Nanobody design against a B30.2/SPRY domain-containing protein from Streblomastix strix

Target sequence: MSVPTEFNVIGGLPGLGPDIMLEVLSECRLISNAVQFVGVNKKTLNIKNHARFFKIIETLNYPISIINNDPSEIVFSDIDGIMKKISKKNDEWITVSLTQILENGIWQMEAEFNNSSDWAVVGIVRDTYNIFAGAHPCLNPHHNLMVSYGMRDFRQFMGNGKIYYKGIGTLGNIAYKDNQKIKAEFDSEKGTVIFSVDGVQQPVYVRGINEKVRFFIYIYKSQTSCTIRSLKKLIAPTTKHVANEIAVQW

Starting nanobody, numbered sequentially along the chain: QVQLQESGGGLVQAGGSLRLSCAASEHLFSRSSFGWFRQAPGKEREFVAAINWNGSITYYADSVKGRFTISRDNAKRTQYLQMSSLKPEDTAVYYCAARLGRKAYPGEYYYEYWGQGTQVTVSS

Predicted starting complex, target first:
């Protein structure tokens, strides 16, 4: 690892100062690897007492795992050891959730769509709901257990960036497009999910979430892909109250 | 707005036959699988038959197997329900349904588009 002898970790982690151990931790990229590193010995375990530890953990990703409820229609691929790409085979409704249960803390997912023809959704679903193969998030009964933030050309349900829930679409958010970064931030203490597009917070949000949820996505067209770029547990929210905010009650 | 339009309903004697038609726009038809559902007075809507996007796979409710046949004609942009050996229990409003997907399913919650329905009355 190091060109001078003090950078060669073969001789042992106990020989490293806390600053070098924190640099090793910052290279882990995944929270599970960081947990393993911190637990190696007493000296690495003490790193969690450093002020820098919390800043480094804030940048680490959680593993992205997705429930494949329709193996005949989608293929998963790993990108960069962090991101997960969902690729479509045919024109078919695909609604799939991540496996991570959002129950404590503040959670953020970032997603990006390609070749969607504006058939794309990011949202949340009740933890205990088993999404059927062939389900559409805006049809009964699914829309009672799922909130959807859709793209522009969702002519019947989610057009023009609507937040859709329980048969009602709420306007105010932008109609995001392919290759834009869509963030969903769930705050378990406030009971909210708030969306951002390319770093711009959207005014229509969901409140009153007092149960466990999961993130989900929907895609339809052949050749569409969705890349889940990150899944993070944050120390502090990145969203705030905005003057024109509109609440959708969960 | 894409529409589905049923036709062919009416009054028929028990043991008789009737053919229902459901026309769709070219855009909807070529991208859809279809279903037929029915609702008798005071009862919940129930599945009758479904057909996938190219007609290769069909599903039938147990109560109609062997008597009803679902089909589709891509040139006419129409799907059909051929009903034979009709019984008074088949009396209901029949609904055409479509979903924008290749697979057909035997449940009403899979279908996005619905016709207004056509009455079928089977007299004893």
């Amino acid at each position: 690892m190091s060109v001078p002898t003090e950078f060669n970790v073969i001789g042992g982690l106990p020989g490293l100062g806390p600053d070098i151990m924190l640099e090793v931790l910052s290279e882990c990229r995944l929270i599970s690897n960081a947990v393993q590193f911190v637990g190696v010995n007493k000296k690495t375990l003490n790193i969690k007492n450093h002020a820098r530890f919390f800043k480094i953990i804030e940048t680490l990703n959680y593993p992205i795992s997705i429930i494949n409820n329709d193996p005949s229609e989608i293929v998963f691929s790993d990108i960069d050891g962090i991101m997960k790409k969902i690729s479509k085979k045919n024109d078919e409704w695909i609604t799939v959730s991540l496996t991570q249960i959002l129950e404590n803390g503040i959670w953020q997912m970032e997603a990006e769509f390609n070749n969607s023809s504006d058939w794309a959704v990011v949202g949340i679903v009740r933890d205990t709901y088993n999404i059927f193969a062939g389900a559409h998030p805006c049809l009964n009964p699914h829309h009672n257990l799922m909130v959807s933030y859709g793209m522009r050309d969702f002519r019947q349900f989610m057009g023009n960036g609507k937040i859709y829930y329980k048969g009602i679409g709420t306007l105010g958010n932008i109609a995001y497009k392919d290759n834009q970064k869509i963030k969903a931030e769930f705050d378990s203490e406030k009971g909210t999910v708030i969306f951002s597009v390319d770093g711009v917070q959207q005014p229509v949000y969901v409140r009153g979430i007092n149960e466990k949820v999961r993130f989900f996505i929907y895609i339809y067209k052949s050749q569409t892909s969705c890349t889940i770029r990150s899944l993070k547990k944050l120390i502090a929210p990145t969203t705030k109250h905005v003057a024109n905010e509109i609440a959708v009650q969960w | 707005q894409v529409q589905l339009q049923e036709s062919g309903g009416g009054l028929v004697q028990a043991g008789g036959s009737l053919r229902l038609s459901c026309a769709a726009s070219e855009h909807l038809f070529s991208r859809s699988s279809f279903g037929w559902f029915r609702q008798a007075p005071g009862k919940e809507r129930e599945f009758v038959a479904a057909i996938n996007w190219n007609g290769s796979i069909t599903y039938y409710a147990d109560s109609v197997k062997g008597r009803f046949t679902i089909s589709r004609d891509n040139a006419k942009r129409t799907q059909y329900l051929q009903m034979s050996s009709l019984k008074p229990e088949d009396t209901a409003v029949y609904y055409c349904a479509a979903r924008l997907g290749r697979k057909a399913y035997p449940g009403e919650y899979y279908y996005e588009y619905w016709g207004q329905g056509t009455q079928v009355t089977v007299s004893s």

All structures and outcomes here are computed rather than measured, with each change judged by a model's score for the predicted interface.

Mutant 1. Two changes are made in the binder's CDR3: G to S at position 101 and R to N at position 102. By the score, the mutant is far superior to the starting design. The glycine only grazes the target's D91, E92 and Y220, whereas the serine hydrogen bonds to E92 and to the backbone of W93, and rests against W93. At 102, the arginine lies against the target's N90, while the asparagine contacts D91 and hydrogen bonds to its backbone. The binder's L100 loses its packing against the target's Y220, but R99 and E112 gain contacts with the target's G134 and L139, respectively. Short polar side chains seem to suit this acidic target loop, though the two changes cannot be credited separately. Both are carried forward.

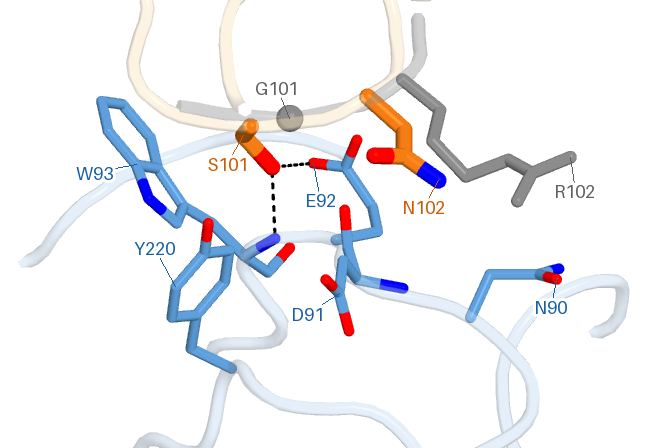
G101S and R102N beside the target's N90, D91, E92, W93 and Y220, with old side chains in gray, new ones in orange and target residues in blue. Each close-up shows one of several predicted models, with close polar atoms joined by dashes; the description keeps to bonds found in a majority of the models.

Mutant 2. R to K at position 31, in CDR1, is paired with L to M at position 100, in CDR3. The pair is superior to the running best. The arginine sits near the target's K221, a like charge, while the lysine no longer does and just brushes Y220. The methionine keeps the leucine's backbone hydrogen bonds to the target's W93 and Y220, and nestles against W119. A hydrogen bond to the target's D91 backbone passes from the binder's N102 to S101. Less repulsion at 31 or a flexible fit against the aromatic ring at 100 could account for the gain. This mutant becomes the running best.

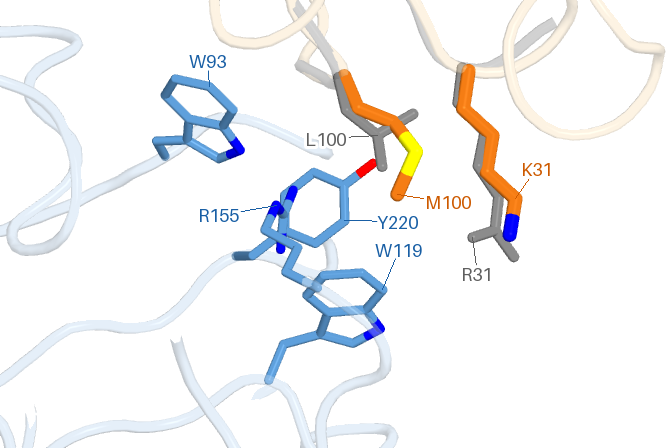
L100M and R31K with the target's W93, W119, R155 and Y220.

Mutant 3. The changes are N to D at position 102 and Y to Q at position 105, both in CDR3. The score rates this mutant far inferior, and the model cannot place it reliably on the target, so its contacts are unknown. In the running best, N102 lies against the target's D91 and Y105 covers the target's G134. An aspartate would bring negative charge next to D91 and E92, and a glutamine lacks a flat ring to lay over the glycine. Either could be costly, and neither is kept.

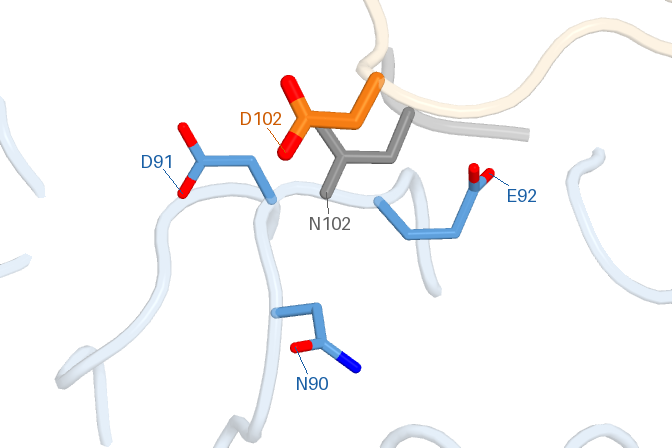
N102D next to the target's N90, D91 and E92.

Mutant 4. Three CDR3 changes come together: R to K at position 99, M to L at position 100 and N to G at position 102. The result is far inferior to the running best, with no dependable predicted complex. The binder's R99 forms a salt bridge with the target's E92, lies against W93 and G134, and hydrogen bonds to the G134 backbone. Lysine keeps the charge but lacks the broad, flat group that probably lets arginine do all this at once. Glycine at 102 may also loosen the loop beside the target's D91. Leucine is a weaker suspect, since mutant 1 also has it.

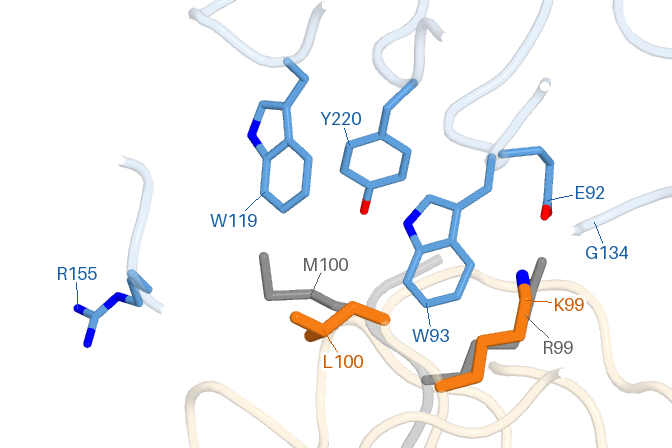
M100L and R99K among the target's E92, W93, W119, G134, R155 and Y220.

Mutant 5. This mutant carries Y to H at position 105 and Y to L at position 110, both in CDR3. It is far inferior by the score, and its position on the target is uncertain. In the running best, both tyrosines rest on the target's G134. Glycine has no side chain, so it exposes a stretch of backbone that large rings can cover. A smaller histidine and a branched leucine may cover it poorly, although their separate effects are unknown.

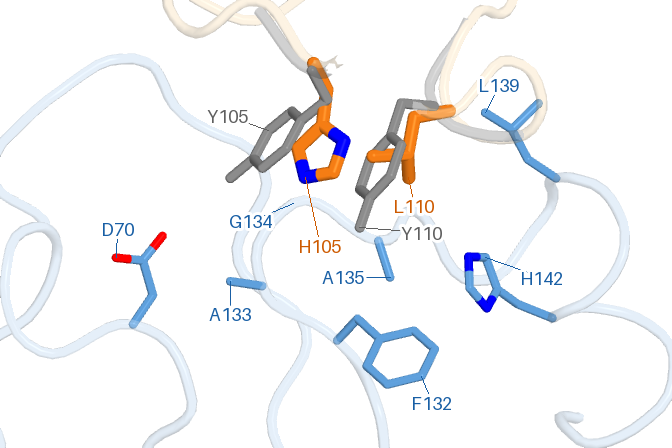
Y110L and Y105H, overlaid on the earlier design's pose, near the target's F132, A133, G134, A135 and L139.

Mutant 6. S to D at position 101 is combined with Y to F at positions 111 and 113. The combination proves far inferior, and the model settles on no clear binding mode. The binder's S101 hydrogen bonds to the target's E92 and to the backbone of D91 and W93. Aspartate would replace that hydroxyl donor with a negative charge facing two acidic residues. The binder's Y111 and Y113 only skim the target's L139 and R155, respectively, so position 101 is the likeliest cause, though it is not tested alone.

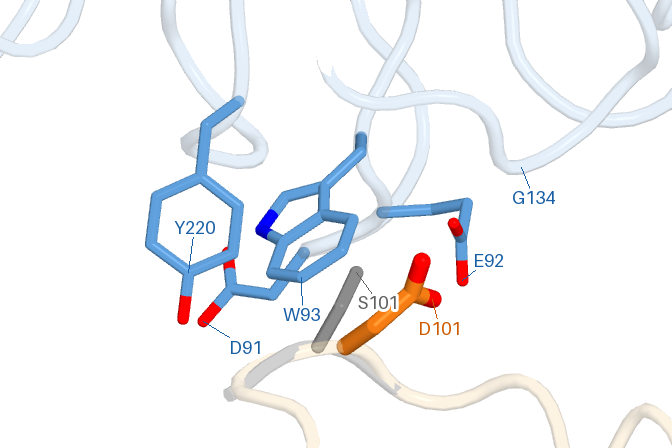
S101D, overlaid on the earlier design's pose, with the target's D91, E92, W93, G134 and Y220.

Mutant 7. Here the changes are R to I at position 99, Y to A at position 105 and Y to F at position 113. Against the running best, the mutant is far inferior and cannot be placed with confidence. Isoleucine can form neither the arginine's salt bridge to the target's E92 nor its side-chain hydrogen bond to G134. Alanine removes one of the rings covering that same glycine. These losses seem more relevant than the hydroxyl at 113, where the tyrosine hardly meets the target.

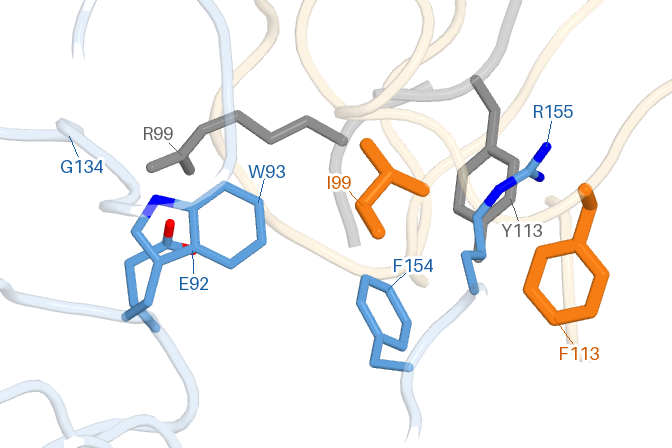
R99I and Y113F with the target's E92, W93, G134, F154 and R155.

Mutant 8. The binder takes M to F at position 100, S to F at position 101 and K to H at position 103. This set is far inferior by the score and yields no trustworthy arrangement of the two proteins. In the running best, K103 forms salt bridges with the target's D70 and E73 and hydrogen bonds to S72. Histidine is shorter and mostly uncharged, so it is unlikely to do the same. Phenylalanine at 101 gives up the serine's hydroxyl, and two new rings may crowd the space around the target's W93 and W119.

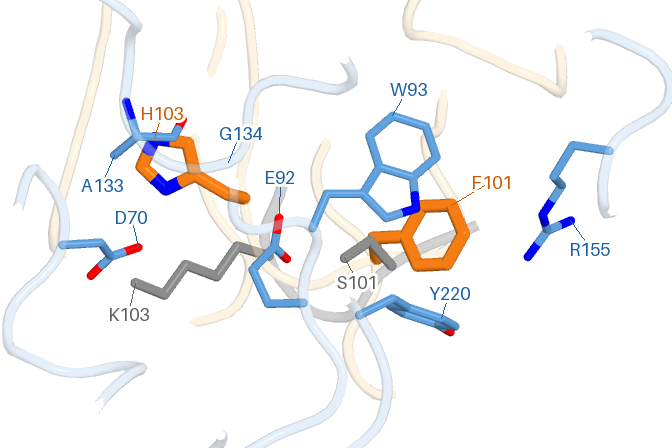
S101F and K103H with the target's D70, E92, W93, A133, G134 and Y220.

Mutant 9. R to F at position 99 comes with Y to D at position 113. The score again finds a far inferior mutant, and the predicted complex is too uncertain to read. Phenylalanine could in principle stack on the target's W93, but it has no charge for E92 and no side-chain donor for the G134 backbone. An aspartate at 113 might pair with the target's R155, yet any such benefit fails to show. As in mutants 4 and 7, replacing the binder's R99 accompanies a large loss, always alongside other changes.

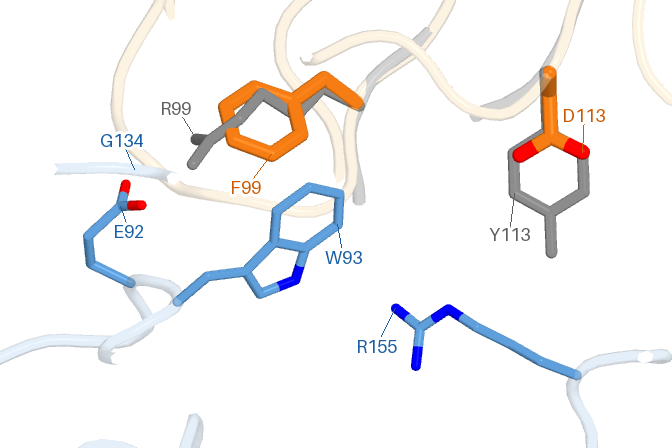
R99F and Y113D, overlaid on the earlier design's pose, with the target's E92, W93, G134 and R155.

Mutant 10. The changes are K to Y at position 103 and Y to K at position 113. Together they are far inferior to the running best, leaving the binder without a well-defined placement. Tyrosine cannot replace the lysine's salt bridges to the target's D70 and E73, and the new lysine at 113 puts a like charge near the target's R155. Taken with mutant 8, this suggests that the acidic patch needs a positive partner at 103.

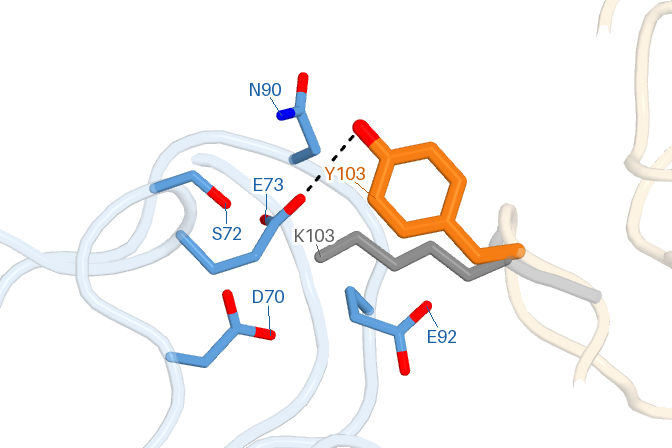
K103Y facing the target's D70, S72, E73, N90 and E92.

Mutant 11. N to S at position 102 is made alongside Y to F at position 110. By the score, the mutant is far inferior. The serine keeps the backbone-to-backbone hydrogen bond with the target's D91 and adds bonds to that backbone and to E92, but lacks the asparagine's packing against D91. The binder's S101 loses its own bond to the D91 backbone. The phenylalanine still covers the target's G134, as the tyrosine does. These modest shifts do not explain so large a drop, and neither change is kept.

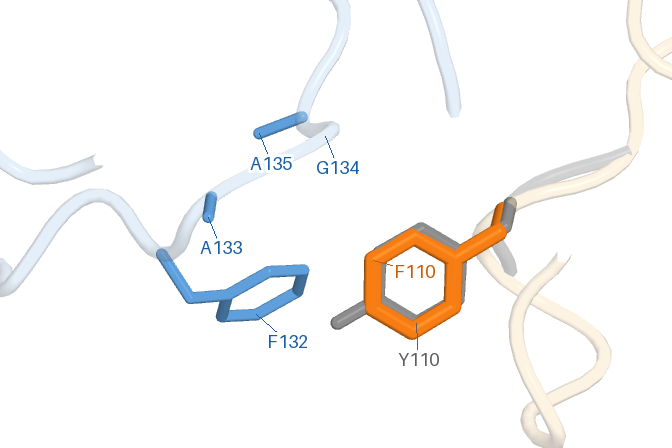
Y110F beside the target's F132, A133, G134 and A135.

Mutant 12. This mutant has S to G at position 101 and N to Y at position 102. It comes out far inferior to the running best. The glycine loses the serine's hydrogen bonds to the target's D91, E92 and W93, leaving only glancing contacts. The tyrosine retains the backbone bond with D91 but leans on the target's N90, much as the starting arginine does. The binder's R99 also loses its packing against the target's G134. The interactions gained in mutant 1 are largely undone, which probably explains the result.

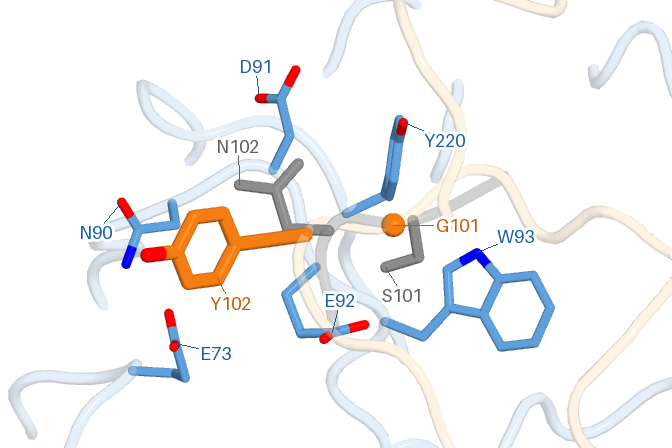
S101G and N102Y with the target's E73, N90, D91, E92, W93 and Y220.

Mutant 13. Two CDR1 changes, L to Y at position 28 and K to R at position 31, join Y to I at position 109 in CDR3. The score places this mutant as superior to the running best. The tyrosine at 109 lies against the target's N140 and P141, whereas the isoleucine touches F132 and P141, a more nonpolar pair that should suit it. Neither residue at 28 makes a lasting target contact, and R31 restores the like charge near the target's K221. The binder's N102 gains a backbone hydrogen bond to the target's E92, while S101 loses its bond to D91 and R99 its packing against G134. Position 109 is the most plausible source of the gain, though it is not isolated. All three changes are carried forward.

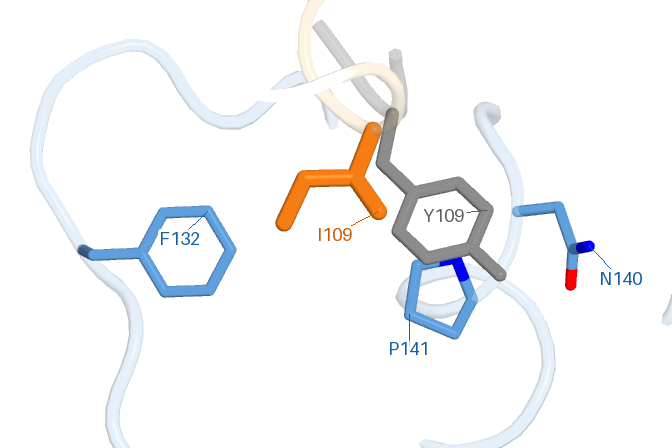
Y109I with the target's F132, N140 and P141.

Mutant 14. Three positions return to their starting residues: M to L at position 100, S to G at position 101 and N to R at position 102. The mutant is far inferior by the score. The leucine still meets the target's W119 and bonds to W93, but the backbone bond to Y220 is gone. The glycine forfeits the serine's bonds to the target's E92 and W93. The arginine touches the target's N90 and D91 and keeps the backbone bond with D91, but not the one to E92. A new contact between the binder's Y28 and the target's F154 does not make up for this. The binder's M100, S101 and N102 appear to matter as a group.

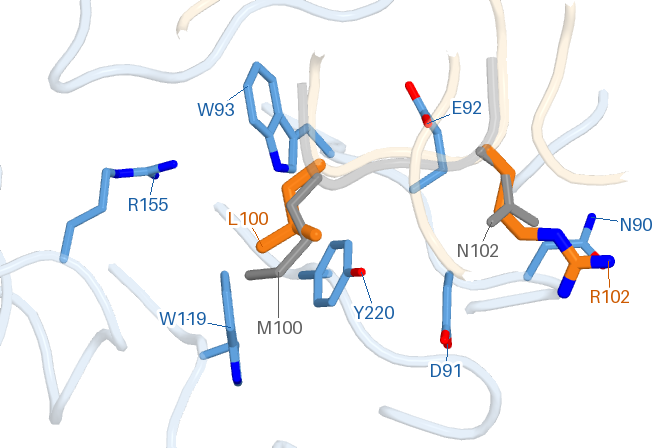
M100L and N102R with the target's N90, D91, E92, W93, W119 and Y220.

The overall best is mutant 13, which is far superior to the starting design by the score and has a confidently predicted interface. It differs from the start at Y28, M100, S101, N102 and I109.

Final sequence: QVQLQESGGGLVQAGGSLRLSCAASEHYFSRSSFGWFRQAPGKEREFVAAINWNGSITYYADSVKGRFTISRDNAKRTQYLQMSSLKPEDTAVYYCAARMSNKAYPGEIYYEYWGQGTQVTVSS

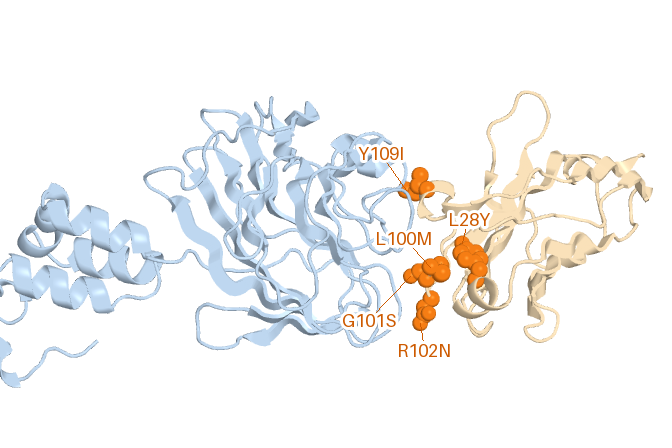
The whole final complex, with the target in pale blue, the binder in pale orange and side chains that differ from the start as orange spheres.

The predictions favor a binder whose CDR3 carries the interface, although every mutant combines changes and so each preference is an inference. They favor arginine at 99, linking the target's E92, W93 and G134, and lysine at 103, facing the target's D70, S72 and E73. Between these, they favor a flexible nonpolar methionine at 100 against the target's W119, then a small hydrogen-bonding serine at 101 and a neutral asparagine at 102 along the target's D91 to W93. Tyrosines at 105 and 110 cover the target's G134, isoleucine at 109 fits against F132 and P141, and glutamate at 112 pairs with R155 in the final model. CDR1 makes little contact, and both arginine and lysine at 31 appear in superior mutants. The predictions disfavor replacing R99 or K103, putting acidic residues, glycine or bulky rings at 101 or 102, and shrinking the tyrosines over the target's G134.